The target was the beta subunit of a bacterial benzoate/toluate 1,2-dioxygenase.

Target sequence: MMTAFHSRWLAVSRFIGQEAMALDDKDWDAWLALYHEDAEYWVPAWDDHERPTADPQNEVSLIYYPNRGGLEDRVFRIRTRRSAASTPQPRTVHQFSLLSAEESDGQVHARTSWTTVSVLEGKVATLSGWAFYDLEPRDDTFVIRRKKTVVVTDLFQEVADVYSL

Starting nanobody, numbered sequentially along the chain: EVQLVESGGGLVQPGGSLTLSCAASGFTFSDYVMAWYRQAPGKKRELVAGINNEDITGYMDSVKGRFTISRDNAKNSVYLQMNSLRAEDTAVYYCAADRALNSNVDGPWEYWGQGTLVTVSS

Folding the sequences together gives this model.
Amino acid sequence: MMTAFHSRWLAVSRFIGQEAMALDDKDWDAWLALYHEDAEYWVPAWDDHERPTADPQNEVSLIYYPNRGGLEDRVFRIRTRRSAASTPQPRTVHQFSLLSAEESDGQVHARTSWTTVSVLEGKVATLSGWAFYDLEPRDDTFVIRRKKTVVVTDLFQEVADVYSL
Amino acid sequence: EVQLVESGGGLVQPGGSLTLSCAASGFTFSDYVMAWYRQAPGKKRELVAGINNEDITGYMDSVKGRFTISRDNAKNSVYLQMNSLRAEDTAVYYCAADRALNSNVDGPWEYWGQGTLVTVSS
Repeated sequence: MMTAFHSRWLAVSRFIGQEAMALDDKDWDAWLALYHEDAEYWVPAWDDHERPTADPQNEVSLIYYPNRGGLEDRVFRIRTRRSAASTPQPRTVHQFSLLSAEESDGQVHARTSWTTVSVLEGKVATLSGWAFYDLEPRDDTFVIRRKKTVVVTDLFQEVADVYSL
Repeated sequence: EVQLVESGGGLVQPGGSLTLSCAASGFTFSDYVMAWYRQAPGKKRELVAGINNEDITGYMDSVKGRFTISRDNAKNSVYLQMNSLRAEDTAVYYCAADRALNSNVDGPWEYWGQGTLVTVSS
């Protein structure tokens, strides 16, 4: 017999897997559709290498978008450089483990550990960290209201992009 | 010297239409991706629409179906046709340009215009 906890775990795991697949397949329409139009997208910086910055309004972030418009801008830029054949894109594999999925106030709050391997122009890069999701139930799936991605493998600000996160 | 000069802004009633134009000079226009951004008071500048040198277009979801971007390489100009205008479309509209060969899609746009004000008010 499957409990409410186990059903939630499977549903959240499937949903986060859909994001990973959309990113790896570069299905940008499917990826953007996972986000609410008002979704916050946040990649904090590290404060003195001991903790991620906590206040995106007053502290440094690698990426901070207060709504989905920033993701749409990035997808537009990806799509509008020269033809796909002449504009190299990284190949990626997003791996994740779901660590928690707790329901409160009509939302599910999930945490993952993640690792992404990417290849661009003969260079292999590996990024790793945690992701924190606020998920709003919608029909038989979810929409992302907030995603906070903490990159443990410290990067310069210009390195963090939506391909790898 | 590079210039991007926007025109066509003004006061319009809700439901009305405007056409913005951006005239470019000082670079090889046909090699550039062109975009319109807007900035409302107290808000960050945000993408509205863009068009590359092969006429591939992209639109912010809130304007899709209402706004149309186009370009004329013979006139070195990009246009934004804005229909069914709403109060929330009130902003300064900026023209932006970046080379189509620029592989750094995360960087700043190379050139910006000075902006043209659009006010949607009763």

Every structure here was modelled, and every binding outcome is a prediction from those models rather than a measurement.

## Trial 1: E54G + W109L

The binder's Glu54, in CDR2, only grazed target Ser83, while Trp109, in CDR3, lay against target Phe76 and Arg77. The predicted outcome was a large loss of binding, so the starting sequence remained the working design. No reliable bound structure emerged. Losing the aromatic ring at 109 may have mattered, but the swaps were not tested separately.

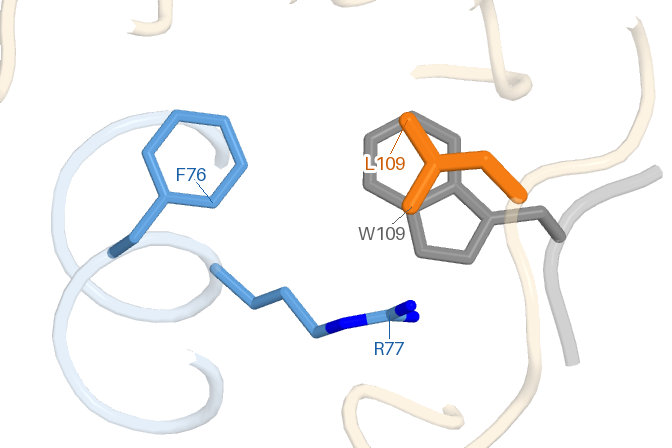
W109L beside target Phe76 and Arg77, with the old side chain gray, the new one orange and target residues blue. In every panel, a dashed line is a polar contact in that particular model; the discussion ignores those that don't recur across predictions.

## Trial 2: L101F + D106T

In CDR3, Leu101 had no consistent contact, while Asp106 formed a salt bridge with target Arg74, close to the like-charged target Asp161. The pair likely made a far looser binder and was dropped. The variant could not be placed with confidence. Threonine cannot keep the salt bridge, a plausible cost, though the new phenylalanine may also have contributed.

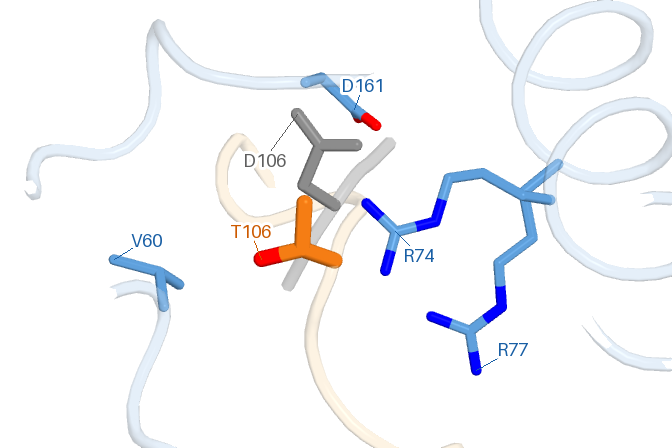
D106T with target Val60, Arg74, Arg77 and Asp161.

## Trial 3: V105L + G107Q

Both CDR3 residues hydrogen-bonded through their backbones to target Arg77, and Val105 also nestled against Arg77, Ile78 and Arg81. Predicted affinity fell sharply relative to the working design. No convincing complex formed, perhaps because a loop lying this close to the target had little room for larger side chains.

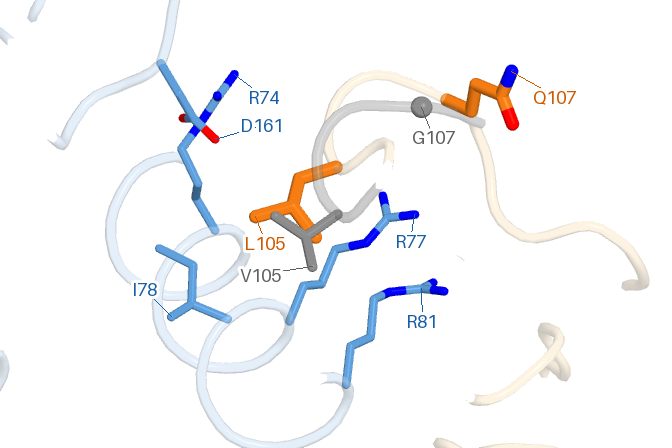
V105L + G107Q with target Arg74, Arg77, Ile78, Arg81 and Asp161.

## Trial 4: G58E

Gly58, in CDR2, lightly brushed target Phe76. The computed outcome was a loss of binding, and the swap was not kept. Glu58 leaned on Phe76 and formed a salt bridge with target Arg79, and binder Asp98 gained one with target Arg77. However, binder Asp61 lost its backbone hydrogen bond to target Glu72. These mostly favorable-looking changes did not explain the decline.

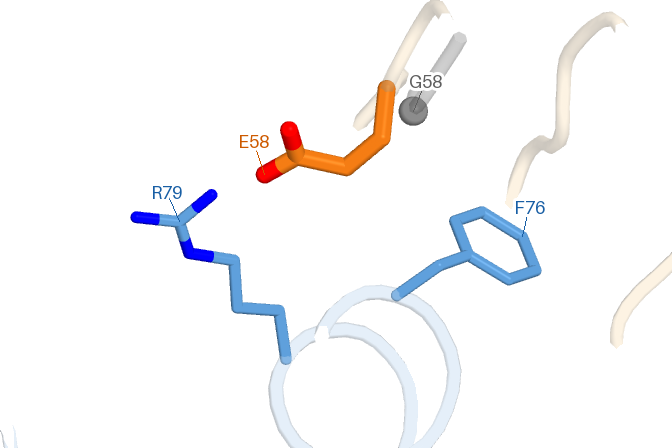
G58E with target Phe76 and Arg79.

## Trial 5: I56D + G107Q

Ile56, in CDR2, just reached target Thr80, and the backbone of Gly107 bonded to target Arg77. These swaps likely left the binder much looser than the working design, with no dependable binding geometry. G107Q had now appeared in two large losses, suggesting that the loop needed glycine's small size or flexibility, although another swap accompanied it both times.

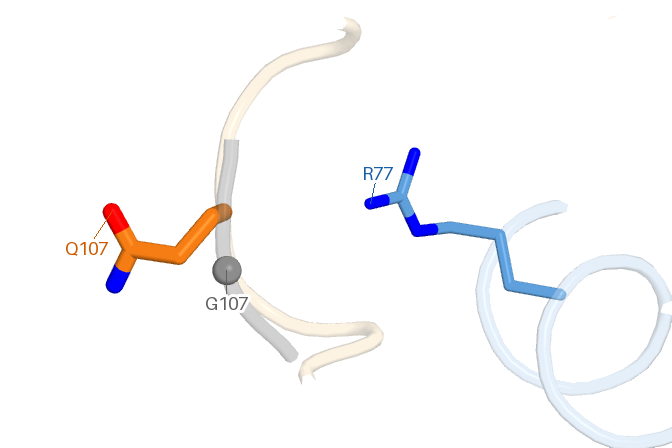
G107Q with target Arg77.

## Trial 6: N53D + A100I

Asn53, in CDR2, had no lasting contact, and Ala100, in CDR3, skimmed target Arg81. Predicted affinity rose, and this variant became the working design.

Asp53 formed a salt bridge with target Arg82, as did its neighbor Glu54. Ile100 rested against the same arginine and made a backbone-to-backbone hydrogen bond with it. Elsewhere, binder Met60 met target Gly69 and Glu72. Engaging the positively charged loop residue Arg82 from two CDRs probably accounted for the gain.

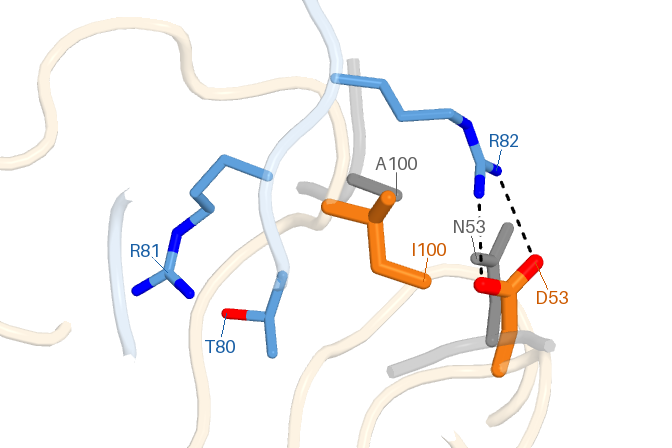
N53D + A100I with target Thr80, Arg81 and Arg82.

## Trial 7: I100A + L101S

The binder's Ile100 and Leu101 both lay against target Arg82, with Ile100 also supplying the backbone bond. The predicted outcome was no real change in binding, and the working design stood. Ala100 kept that bond, Ser101 grazed target Ser83, and binder Val33 lost contact with target Thr80. The two larger side chains seemed dispensable, pointing indirectly to Asp53 in the preceding gain.

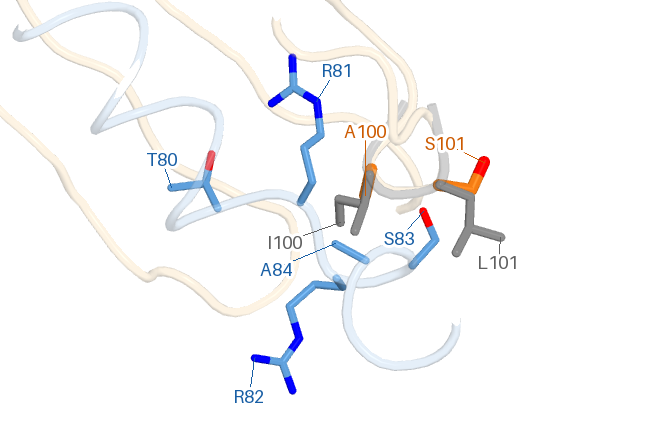
I100A + L101S with target Thr80 through Ala84.

## Trial 8: V33Y

Val33, in CDR1, sat against Phe76 and Thr80 on a target helix. Tyrosine likely made a far looser binder and was discarded. The model found no trustworthy placement, possibly because the ring overfilled a space suited to valine.

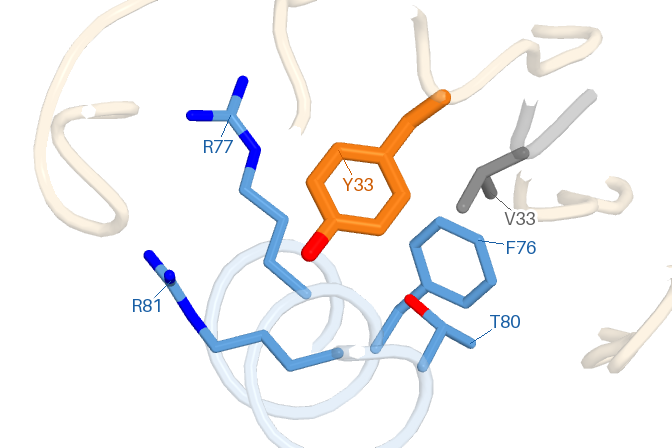
V33Y with target Phe76, Arg77, Thr80 and Arg81.

## Trial 9: D53K + E54Q

The binder's Asp53 and Glu54 each formed a salt bridge with target Arg82. Computed affinity fell steeply from that of the working design, and the bound arrangement became uncertain. Removing both negative charges and adding a lysine probably turned attraction to Arg82 into repulsion.

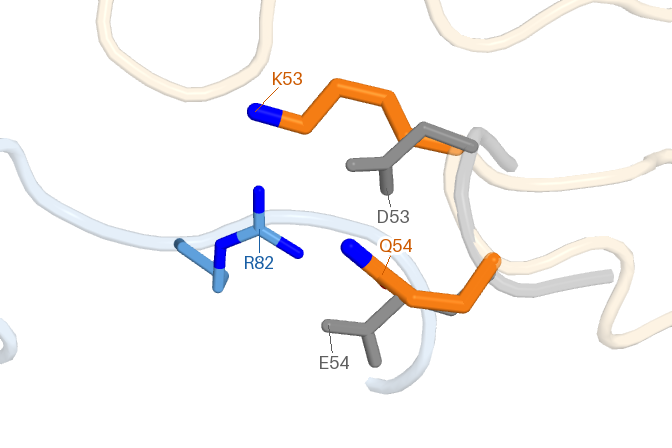
D53K + E54Q laid onto the working design's pose, with target Arg82.

## Trial 10: G50Y + G107E

Gly50, in CDR2, made only glancing contact with target Phe76, while Gly107 held its backbone bond to target Arg77. The modelled outcome was a large loss of binding, and neither swap was kept. No credible complex was found, despite a new acid near the target's arginines. Crowding at either former glycine could have been responsible.

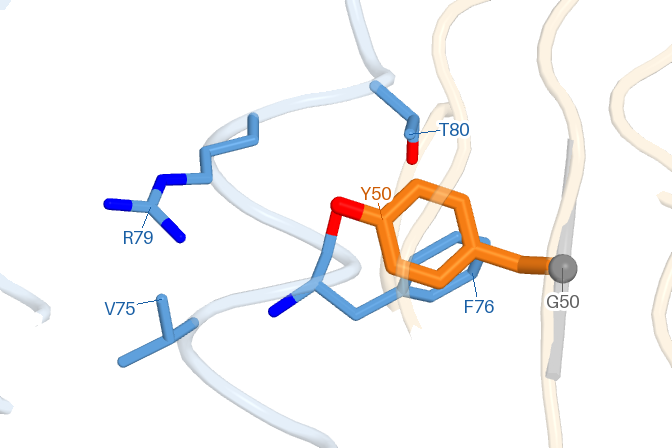
G50Y laid onto the working design's pose, with target Val75, Phe76, Arg79 and Thr80.

## Trial 11: V33M + G58W

Binder Val33 contacted target Phe76 and Thr80, and binder Gly58 just brushed Phe76. The variant was likely much looser than the working design and could not be positioned reliably. Both swaps added bulk beside Phe76, so either might have held the surfaces apart.

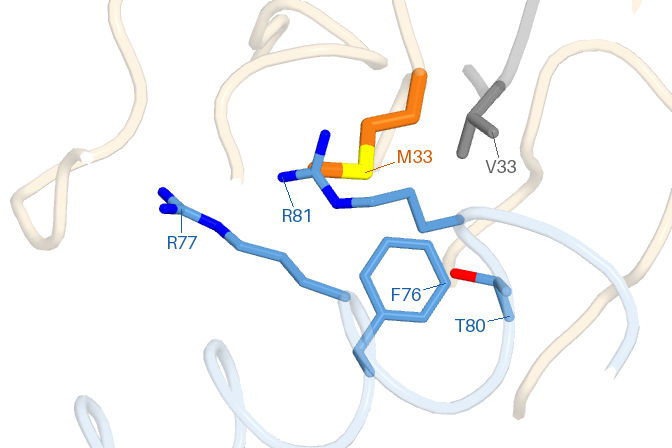
V33M with target Phe76, Arg77, Thr80 and Arg81.

## Trial 12: R99L

Arg99, in CDR3, scarcely reached target Arg81. Predicted affinity stayed level, and the swap was not adopted. Leu99 was equally marginal, while binder Met60 lost its contacts with target Gly69 and Glu72. Neither the side chain at 99 nor those contacts appeared to contribute much.

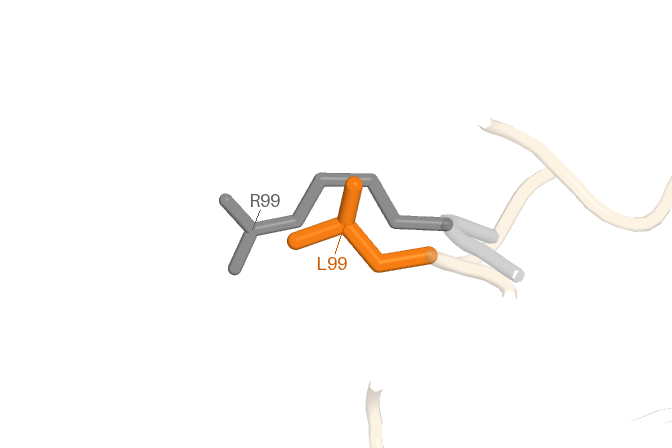
R99L, with no target residue near enough to draw.

## Trial 13: V33Q

Binder Val33 offered a compact, nonpolar surface to target Phe76 and Thr80. The predicted outcome of glutamine there was a large loss of binding against the working design, with no well-defined complex. Glutamine is smaller than tyrosine but still longer and more polar than valine, which suggested a snug hydrophobic site.

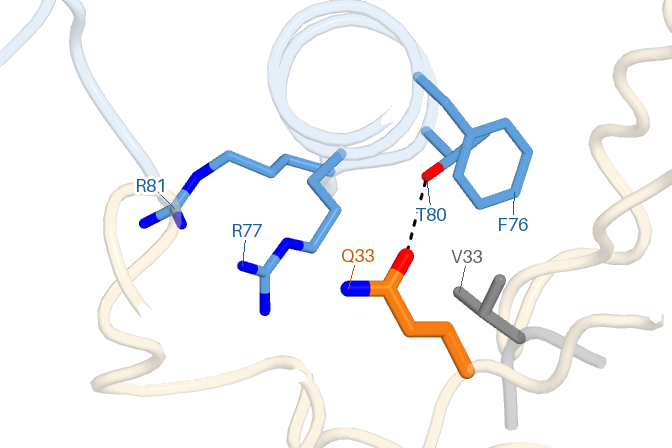
V33Q with target Phe76, Arg77, Thr80 and Arg81.

## Trial 14: V105D

Binder Val105 rested on target Arg77 and hydrogen-bonded to it through the backbone. Aspartate likely made the binder far looser and was rejected. No dependable structure resulted. Despite the surrounding arginines, this position seemed to need nonpolar packing, and partly burying a carboxylate may have cost more than charge pairing could repay.

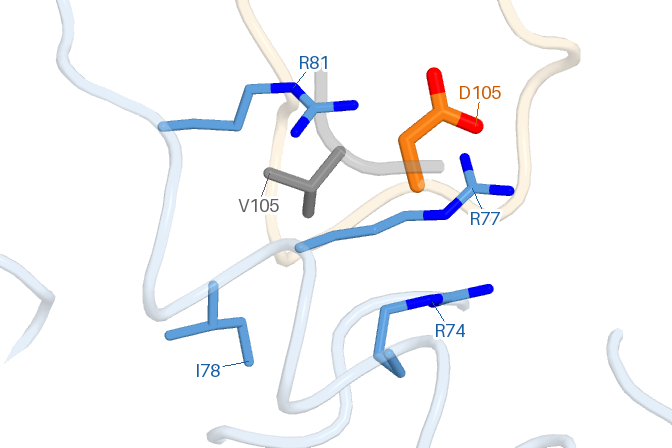
V105D laid onto the working design's pose, with target Arg74, Arg77, Ile78 and Arg81.

## Trial 15: W109Y

Binder Trp109 spanned target Phe76 and Arg77. Predicted affinity rose with tyrosine, which joined the working design. Tyr109 stayed against Arg77 but no longer packed against Phe76, so the contacts alone did not explain the gain. A smaller aromatic ring may have fitted better while keeping a flat face for the arginine, something the leucine in trial 1 lacked.

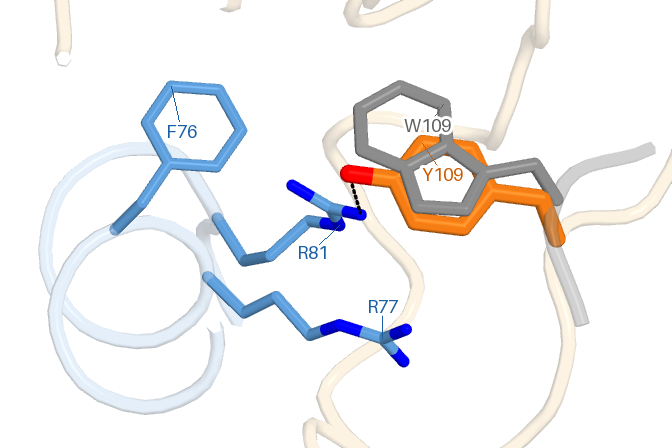
W109Y with target Phe76, Arg77 and Arg81.

## Trial 16: V33D + D98F

Binder Val33 now touched target Phe76, Thr80 and Arg81, and Asp98, in CDR3, formed a salt bridge with Arg81. The computed outcome was a large loss of binding, and the pair was dropped. The binder had no convincing placement. Putting charge into a nonpolar site and removing a salt bridge were both plausible causes.

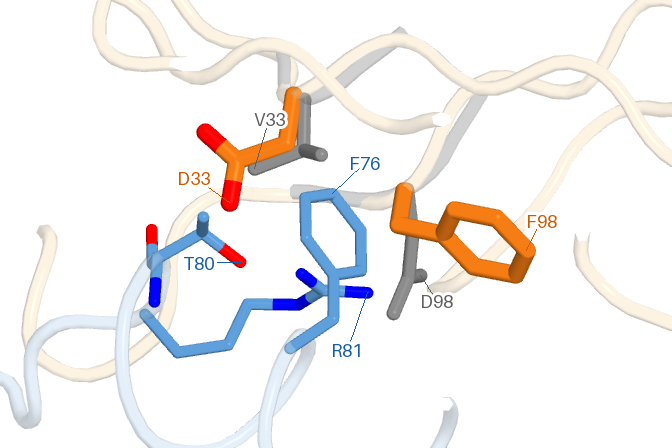
V33D + D98F laid onto the working design's pose, with target Phe76, Thr80 and Arg81.

## Trial 17: R99S + S103N

In CDR3, Arg99 grazed target Arg81 and Ser103 lay against target Ser83. The swaps likely made the binder neither tighter nor looser and were not retained. Ser99 remained marginal, and Asn103 contacted target Thr87 instead. Binder Asn102 gained a backbone hydrogen bond to Arg81, while binder Asp61 stopped packing against target Glu72. These small changes may have offset one another.

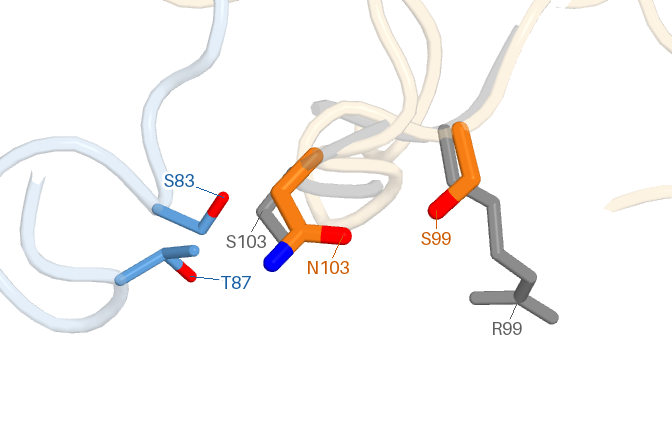
R99S + S103N with target Ser83 and Thr87.

## The final design

The best design carried N53D + A100I + W109Y. It was predicted to bind far better than the start, with moderate confidence in the modelled interface.

Final sequence: EVQLVESGGGLVQPGGSLTLSCAASGFTFSDYVMAWYRQAPGKKRELVAGINDEDITGYMDSVKGRFTISRDNAKNSVYLQMNSLRAEDTAVYYCAADRILNSNVDGPYEYWGQGTLVTVSS

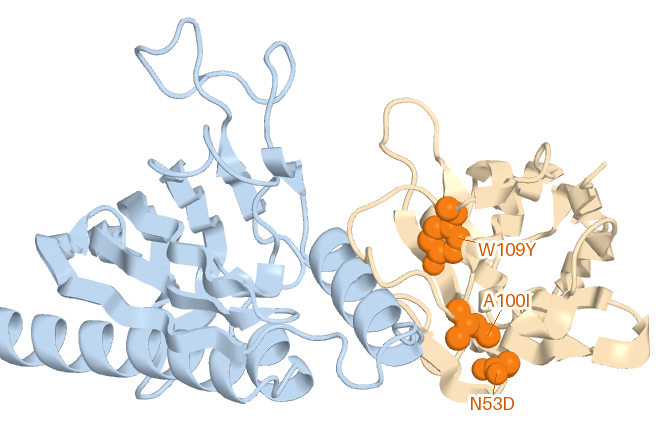
The whole final complex, with the target pale blue, the binder pale orange and the side chains changed by N53D + A100I + W109Y as orange spheres.

## What this target wants from a binder

The predictions favored acidic side chains placed to meet the target's arginines: binder Asp53 and Glu54 at Arg82, Asp98 at Arg81, and Asp106 at Arg74. Every variant that removed one fared far worse, though always alongside another swap. Placement mattered, since adding an acid alone at binder position 58 or 105 lowered predicted affinity.

Against the target helix bearing Phe76 and Arg77, the models favored compact, nonpolar valines at binder positions 33 and 105, probably glycine at 107, and an aromatic ring at 109, with tyrosine ahead of tryptophan. The binder's framework residues Tyr37, Lys44, Leu47 and Asp61 also made contacts but were never varied. Binder positions 99, 100, 101 and 103 tolerated some change.

The predictions argued against bulk or polarity at binder position 33, negative charge at 105 and loss of the acidic pair facing target Arg82. Less certainly, because the swaps were paired, they also argued against large side chains in place of the binder's glycines at 50, 58 and 107.